# Designing a minibinder against FliS

The target is the bacterial flagellar secretion chaperone FliS.

Target sequence: MVNAYSDNYLKNQIDSATKEQLLIMFYDGAIRFIARAIKAITENNNEQKTYCINKASAIISELSATLDHKIGEDIAADLASLYDYMNRELIRANINNNSDSLAIVTKLLTDLRDTWTEAIQSQNKSAESRSLLSDKVDSFSVSL

Starting binder: SLAGLSPEELREVMQERFQPIMEAAFNNPAFLESVANIVSDVPGISEEEKERIKKDLLRRIENGEDDQ

Predicted starting complex, target first:
Amino acid sequence: MVNAYSDNYLKNQIDSATKEQLLIMFYDGAIRFIARAIKAITENNNEQKTYCINKASAIISELSATLDHKIGEDIAADLASLYDYMNRELIRANINNNSDSLAIVTKLLTDLRDTWTEAIQSQNKSAESRSLLSDKVDSFSVSL
Amino acid sequence: SLAGLSPEELREVMQERFQPIMEAAFNNPAFLESVANIVSDVPGISEEEKERIKKDLLRRIENGEDDQ
Repeated sequence: MVNAYSDNYLKNQIDSATKEQLLIMFYDGAIRFIARAIKAITENNNEQKTYCINKASAIISELSATLDHKIGEDIAADLASLYDYMNRELIRANINNNSDSLAIVTKLLTDLRDTWTEAIQSQNKSAESRSLLSDKVDSFSVSL
Repeated sequence: SLAGLSPEELREVMQERFQPIMEAAFNNPAFLESVANIVSDVPGISEEEKERIKKDLLRRIENGEDDQ
């Protein structure tokens, strides 16, 4: 009973988490690594700085790779270019020990995360209204 | 929480689960405007590129008005 957390358990947790929550977790993860990189610069810890920048860059690259260019067309291309800019700024920050470049990337990631959060909240309000109507018809175990 | 997944597992989950979010967001005028503003505020971006982004945004919003 030791490794009950195999691929099936992880897949169940992923299936339980909404797609929106996964997206926000990626943004928050990248932002946290950049914050650690900024701290590492002030502590003159190049090894930690490089590690954190590389982790943030990997997350941004995954966000870019998941874009659907067929659906998004121009907007997906614009987002991909924005992620490319962020990765270039992360490289520049690592080479130059430049926390200003890291702050720029943090702002862009925060703005994007907030934009997604607003869009998700708008969808959840619409889904909540539909779910409320469906609950009246479906009558879950809550009422019966 | 979900940080323990392999890169391949995460990519597969994101691609499958993320597509409806992308479709909804890419058809949402408020989302499109916010992204265009963010991209336009990138330091060093040319005024020519800002205008292209804004024109493309307006075209997408006009074409996306399917409730006419």

All structures here are modelled, so read every effect on binding as a prediction rather than a measurement.

## Helix 1 and its flanks

Q: In step 1, is mutating the binder's Met22 to Tyr bad news for predicted binding?

A: No, good news: predicted binding rises sharply, and this design becomes the parent. Met22, in helix 1, packs against the target's Thr66, Leu67 and Trp116. Tyrosine keeps those neighbours and also reaches Asp68. Its broad ring probably fills the site better, with a polar tip suited to the acidic edge.

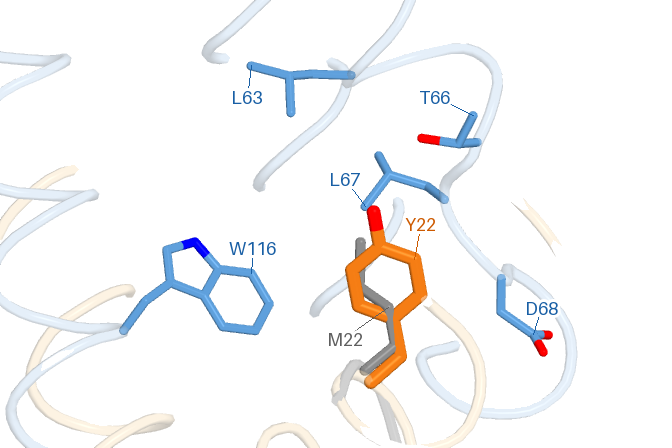
Met22 to Tyr among target Leu63, Thr66, Leu67, Asp68 and Trp116, with the old side chain gray, the new one orange and the target's residues blue. Here and below, any dashes link polar atoms that lie close in one sampled model; the text goes by what most predictions agree on, which may be fewer bonds.

Q: In step 2, will Leu2 to Lys with Arg60 to Glu let the modelled binder engage FliS more strongly?

A: No, far less strongly in the prediction, so the parent stays. Leu2, near the N-terminus, touches target Ile14 and makes a backbone hydrogen bond to Asp15; lysine holds neither. Arg60, in helix 3, hydrogen-bonds to the backbone of target Ile71 and Gly72 and pairs with Glu73. Glutamate gives this up and puts a negative charge beside Asp74. Repulsion is plausible, though either mutation could be costly.

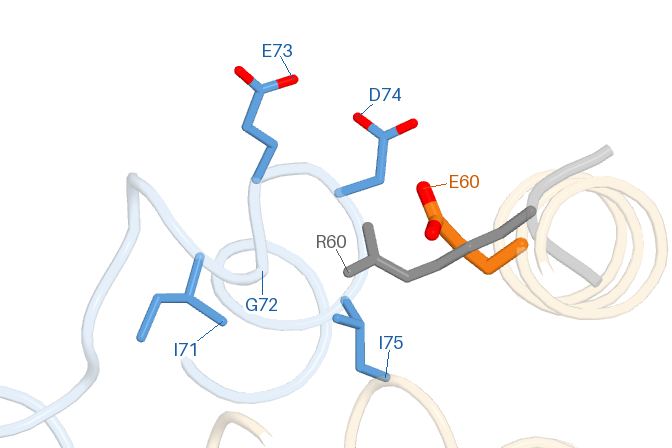
Arg60 to Glu beside target Ile71, Gly72, Glu73, Asp74 and Ile75.

Q: For step 3, what verdict would you give Tyr22 to Leu with Pro43 to Leu?

A: Unfavourable; predicted binding falls steeply, and the pair is dropped. The model cannot place the binder reliably, so there are no new contacts to read. Leucine may be too small for Tyr22's site by target Trp116. Pro43 only grazes target Tyr85, but replacing it could loosen the loop after helix 2.

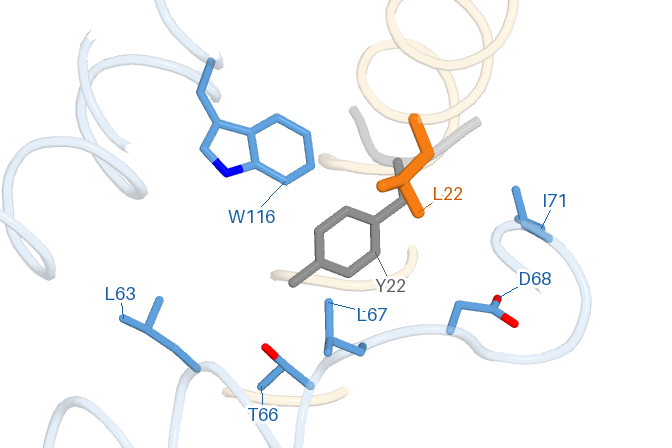
Tyr22 to Leu with target Leu63, Thr66, Leu67, Asp68, Ile71 and Trp116.

Q: Categorise step 4, Phe18 to Tyr with Arg60 to Gln: is it predicted to enhance affinity, reduce it or leave it alone?

A: It reduces predicted affinity greatly, and the parent stands. Phe18, in helix 1, nestles against target Leu22, Leu23, Phe26 and Thr66. Tyrosine hydrogen-bonds to the Leu23 backbone and touches Lys19, but leaves Phe26 and Thr66, suggesting that its hydroxyl displaces the ring. Gln60 keeps the backbone bond to target Gly72 but loses the one to Ile71 and the Glu73 salt bridge. The two effects cannot be separated.

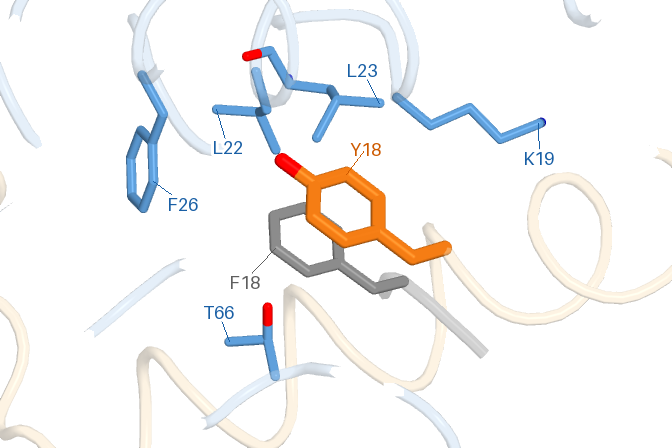
Phe18 to Tyr among target Lys19, Leu22, Leu23, Phe26 and Thr66.

Q: In step 5, is Gln15 to Arg with Ile45 to Met bad news for modelled binding?

A: No, good news: predicted binding improves, and both mutations enter the new parent. In helix 1, Arg15 hydrogen-bonds to the target's Ala65 backbone and rests on Thr66, just as glutamine does. In the loop after helix 2, Met45 brushes target Leu82 and Tyr85, where isoleucine has no lasting contact. Nearby, the binder's Val42 gains target Leu108, and Pro43 gains a backbone hydrogen bond to Tyr85. The loop may sit better, but neither mutation can claim the gain alone.

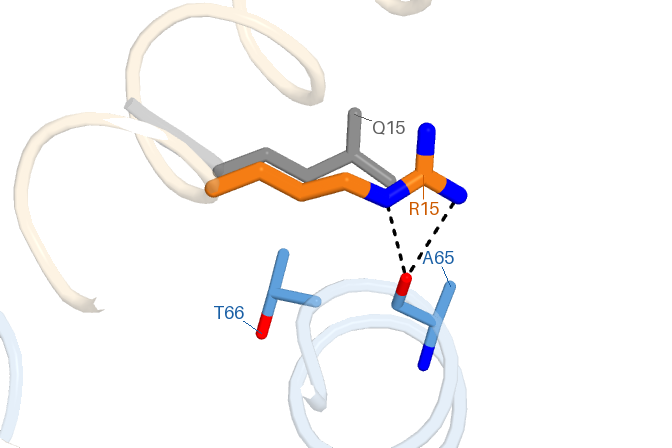
Gln15 to Arg beside target Ala65 and Thr66.

## The target's acidic stretch and neighbouring surfaces

Q: In step 6, will Arg17 to Leu with Asp56 to Tyr strengthen the binder's predicted hold?

A: No, the predicted hold weakens, and the parent is kept. Asp56, in helix 3, lies close to the like charges of target Asp74 and Asp78. Tyrosine removes that repulsion, hydrogen-bonds to Asp74 and touches Ile75. However, the binder's Arg60 loses its links to target Ile71 and Glu73. In helix 1, Leu17 rests on target Lys19 but cannot replace arginine's hydrogen bond to the Ile14 backbone. These losses may outweigh the relief.

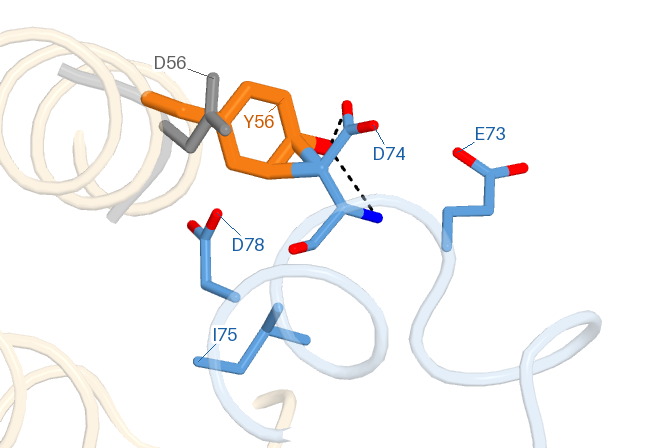
Asp56 to Tyr beside target Glu73, Asp74, Ile75 and Asp78.

Q: What is your verdict on step 7, Phe26 to Asn with Phe31 to Leu?

A: Unfavourable; predicted binding drops heavily, and neither mutation is kept. The binder's Phe26, in helix 1, covers target Ile71, Gly72, Ile75 and Leu79, whereas asparagine meets only Asp74. Phe31, in helix 2, lies on target Thr115, Trp116 and Ala119; leucine trades Trp116 for Glu118. Both smaller side chains probably leave nonpolar surface poorly covered.

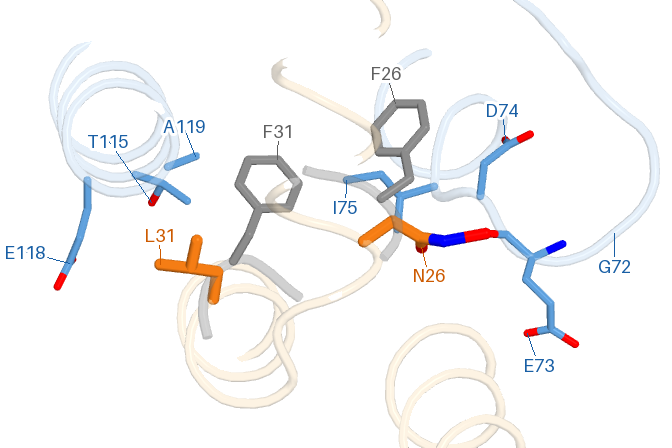
Phe26 to Asn and Phe31 to Leu with target Gly72, Glu73, Asp74, Ile75, Thr115, Glu118 and Ala119.

## The N-terminal loop and helix 1

Q: Categorise step 8, Ser6 to Pro with Gln19 to Ser, by its predicted effect on affinity.

A: Affinity-neutral in the model, so the parent remains. Position 6, in the opening loop, makes no lasting target contact with either residue. In helix 1, Ser19 exchanges glutamine's packing on target Ile71 for a hydrogen bond to Asp68, which may be an even trade.

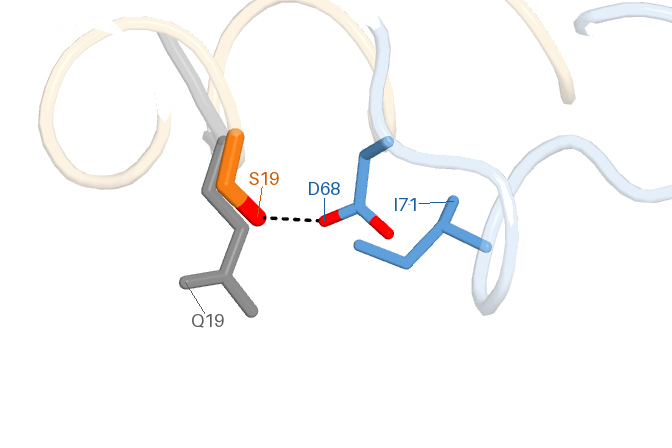
Gln19 to Ser near target Asp68 and Ile71.

Q: In step 9, is Met14 to Leu bad news for predicted binding?

A: No, it is neutral news: predicted binding hardly moves, and Met14 stays. This helix 1 methionine touches target Tyr5, Ile14, Leu22 and Phe26. Leucine keeps Tyr5 and Phe26 and picks up Thr66 in place of the others. The patch seems to accept either medium-sized nonpolar side chain.

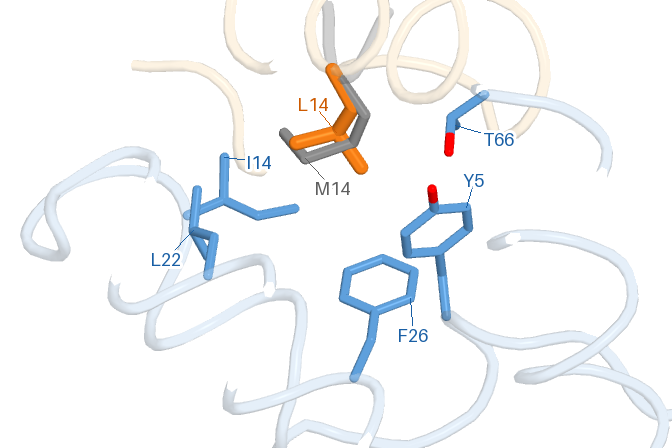
Met14 to Leu among target Tyr5, Ile14, Leu22, Phe26 and Thr66.

Q: In step 10, will Ser6 to Pro together with Met14 to Leu make the modelled binder engage more strongly?

A: No, about as strongly in the prediction, and the parent is unchanged. Pro6 again makes no steady contact. Leu14 still sits on target Tyr5 and Phe26, this time with Ile14 instead of Thr66. Together with step 9, this suggests that both positions have some latitude.

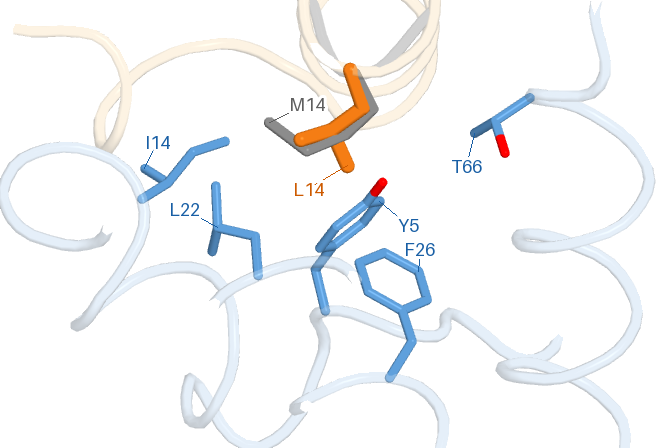
Met14 to Leu in the Pro6 variant, with target Tyr5, Ile14, Leu22, Phe26 and Thr66.

## The nonpolar faces of helices 1 and 2

Q: For step 11, how would you judge Leu32 to Phe?

A: Unfavourable; predicted binding goes down, and Leu32 is retained. Both side chains reach from helix 2 to target Ile75, so the ring finds no new partner. Farther off, the binder's Pro20 and Ile21 lose target Lys19, and Leu10 loses Ile14. The extra bulk may shift the binder, though the local contacts do not explain the decline.

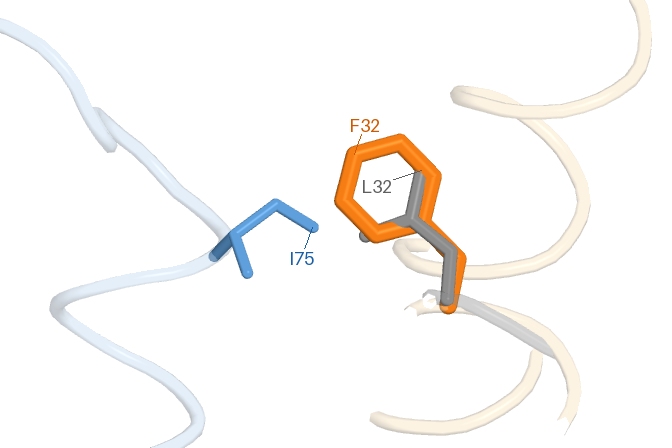
Leu32 to Phe against target Ile75.

Q: In step 12, where does Tyr22 to Arg with Phe26 to Leu fall: predicted to enhance affinity, reduce it or have no effect?

A: It reduces predicted affinity severely, and the parent holds. No trustworthy bound arrangement emerges. The pair removes the rings that cover target Leu67 and Trp116 on one side and Ile71, Ile75 and Leu79 on the other. A charged arginine and a smaller leucine presumably fit this surface poorly, but their shares of the loss are unknown.

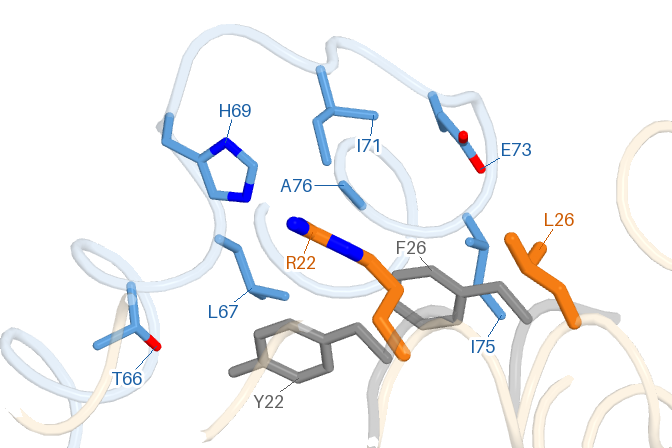
Tyr22 to Arg and Phe26 to Leu with target Thr66, Leu67, His69, Ile71, Glu73, Ile75 and Ala76.

Q: In step 13, does Phe18 to Arg spell trouble for predicted binding?

A: Yes, predicted binding suffers badly, so Phe18 stays. In this parent the ring packs against target Leu22, Leu23 and Thr66. Arginine keeps Leu23 and hydrogen-bonds to Thr66, but loses Leu22. This lone mutation shows that position 18 matters. As with tyrosine in step 4, a new hydrogen bond seems a poor exchange for snug nonpolar packing.

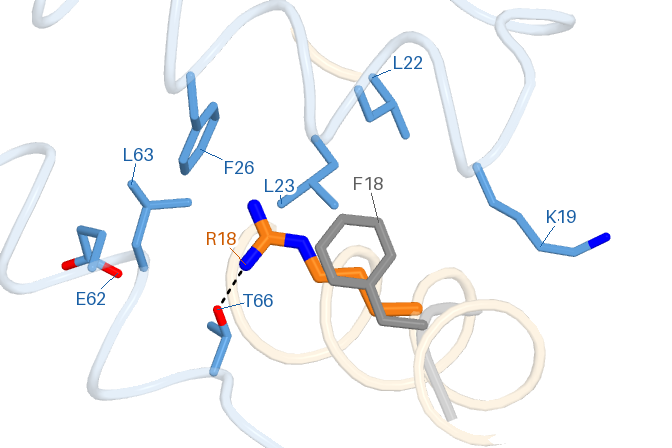
Phe18 to Arg among target Lys19, Leu22, Leu23, Phe26, Glu62, Leu63 and Thr66.

Q: In step 14, will Leu10 to Met with Phe31 to Asn tighten the predicted grip on FliS?

A: No, the predicted grip is much weaker, and the pair is discarded. Leu10, early in helix 1, touches target Tyr5 and Ile14, while methionine settles on neither. Asn31 keeps target Thr115 but loses the ring's contacts with Trp116 and Ala119. Nonpolar packing is lost at both sites, and either could contribute.

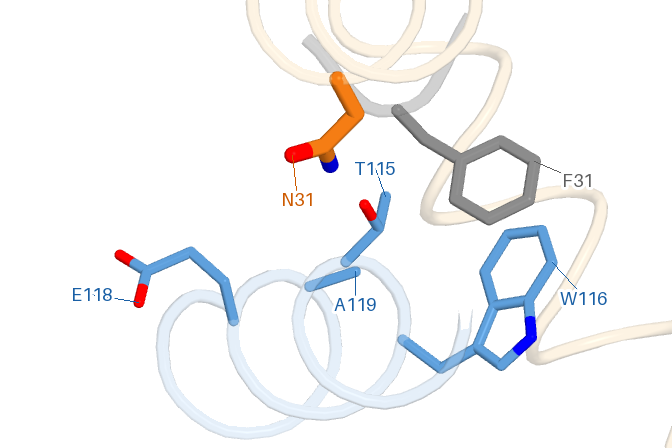
Phe31 to Asn near target Thr115, Trp116, Glu118 and Ala119.

Q: What verdict does step 15 earn, Ala25 to Met with Phe31 to Asp?

A: Unfavourable; predicted binding falls a long way, and the parent continues. In helix 1, Met25 keeps alanine's contact with target Trp116 and adds Thr115. Asp31 holds only target Ala119 and brings a like charge near Glu118. Every replacement tried for Phe31 loses Trp116, which suggests the ring matters, although each comes with another mutation.

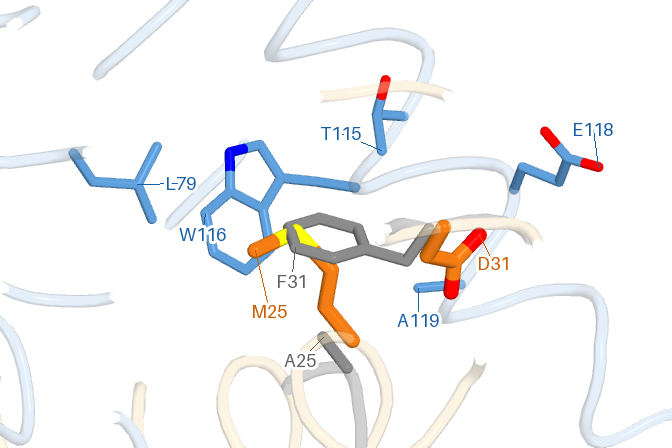
Phe31 to Asp and Ala25 to Met with target Leu79, Thr115, Trp116, Glu118 and Ala119.

## The loop after helix 2

Q: Categorise step 16, Met45 to Lys, by its modelled effect on affinity.

A: Affinity-neutral in the prediction, so Met45 stays. Lysine gives up methionine's light touch on target Leu82 and Tyr85, and the Val42 and Pro43 contacts gained in step 5 also disappear. These contacts therefore seem dispensable. That hints at a role for Arg15 in the earlier gain, though it is never tested alone.

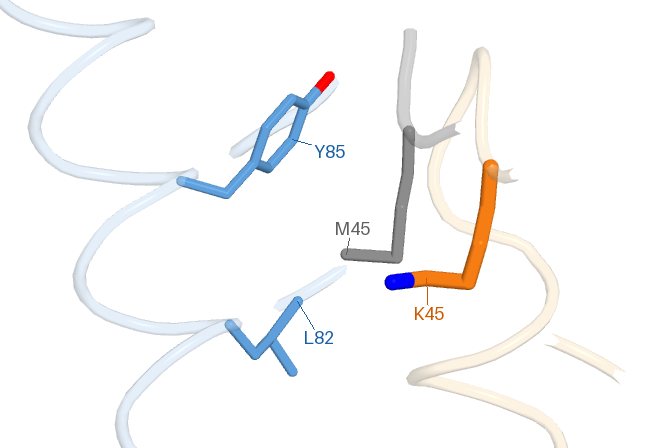
Met45 to Lys near target Leu82 and Tyr85.

## What FliS wants from a binder

The best design comes from step 5. It carries Met22 to Tyr, Gln15 to Arg and Ile45 to Met, and is predicted to bind far better than the start, with a confidently modelled interface.

Final binder: SLAGLSPEELREVMRERFQPIYEAAFNNPAFLESVANIVSDVPGMSEEEKERIKKDLLRRIENGEDDQ

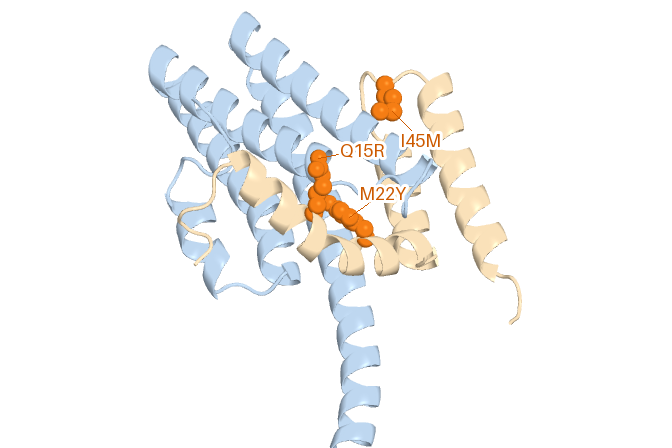
The final complex, with the target pale blue, the binder pale orange and the side chains that differ from the start as orange spheres.

The predictions favour an aromatic core on the binder. The clearest evidence is for Tyr22 against target Thr66, Leu67, Asp68 and Trp116, and Phe18 against target Leu22 and Leu23. Paired mutations also support Phe26 over target Ile71, Ile75 and Leu79, and Phe31 on target Trp116.

Around that core, the models favour keeping leucine at binder position 32 and, less certainly, at 2 and 10. They also favour Arg60 by the target's acidic Glu73 and Asp74, and Arg15 and Arg17 as hydrogen-bond donors to its backbone, though none of these arginines is tested alone. Binder positions 6, 14, 19 and 45 tolerate the alternatives tried.

The predictions argue against shrinking the core rings or making them charged, adding bulk at position 32, and placing new negative charge near target Asp74 or Glu118.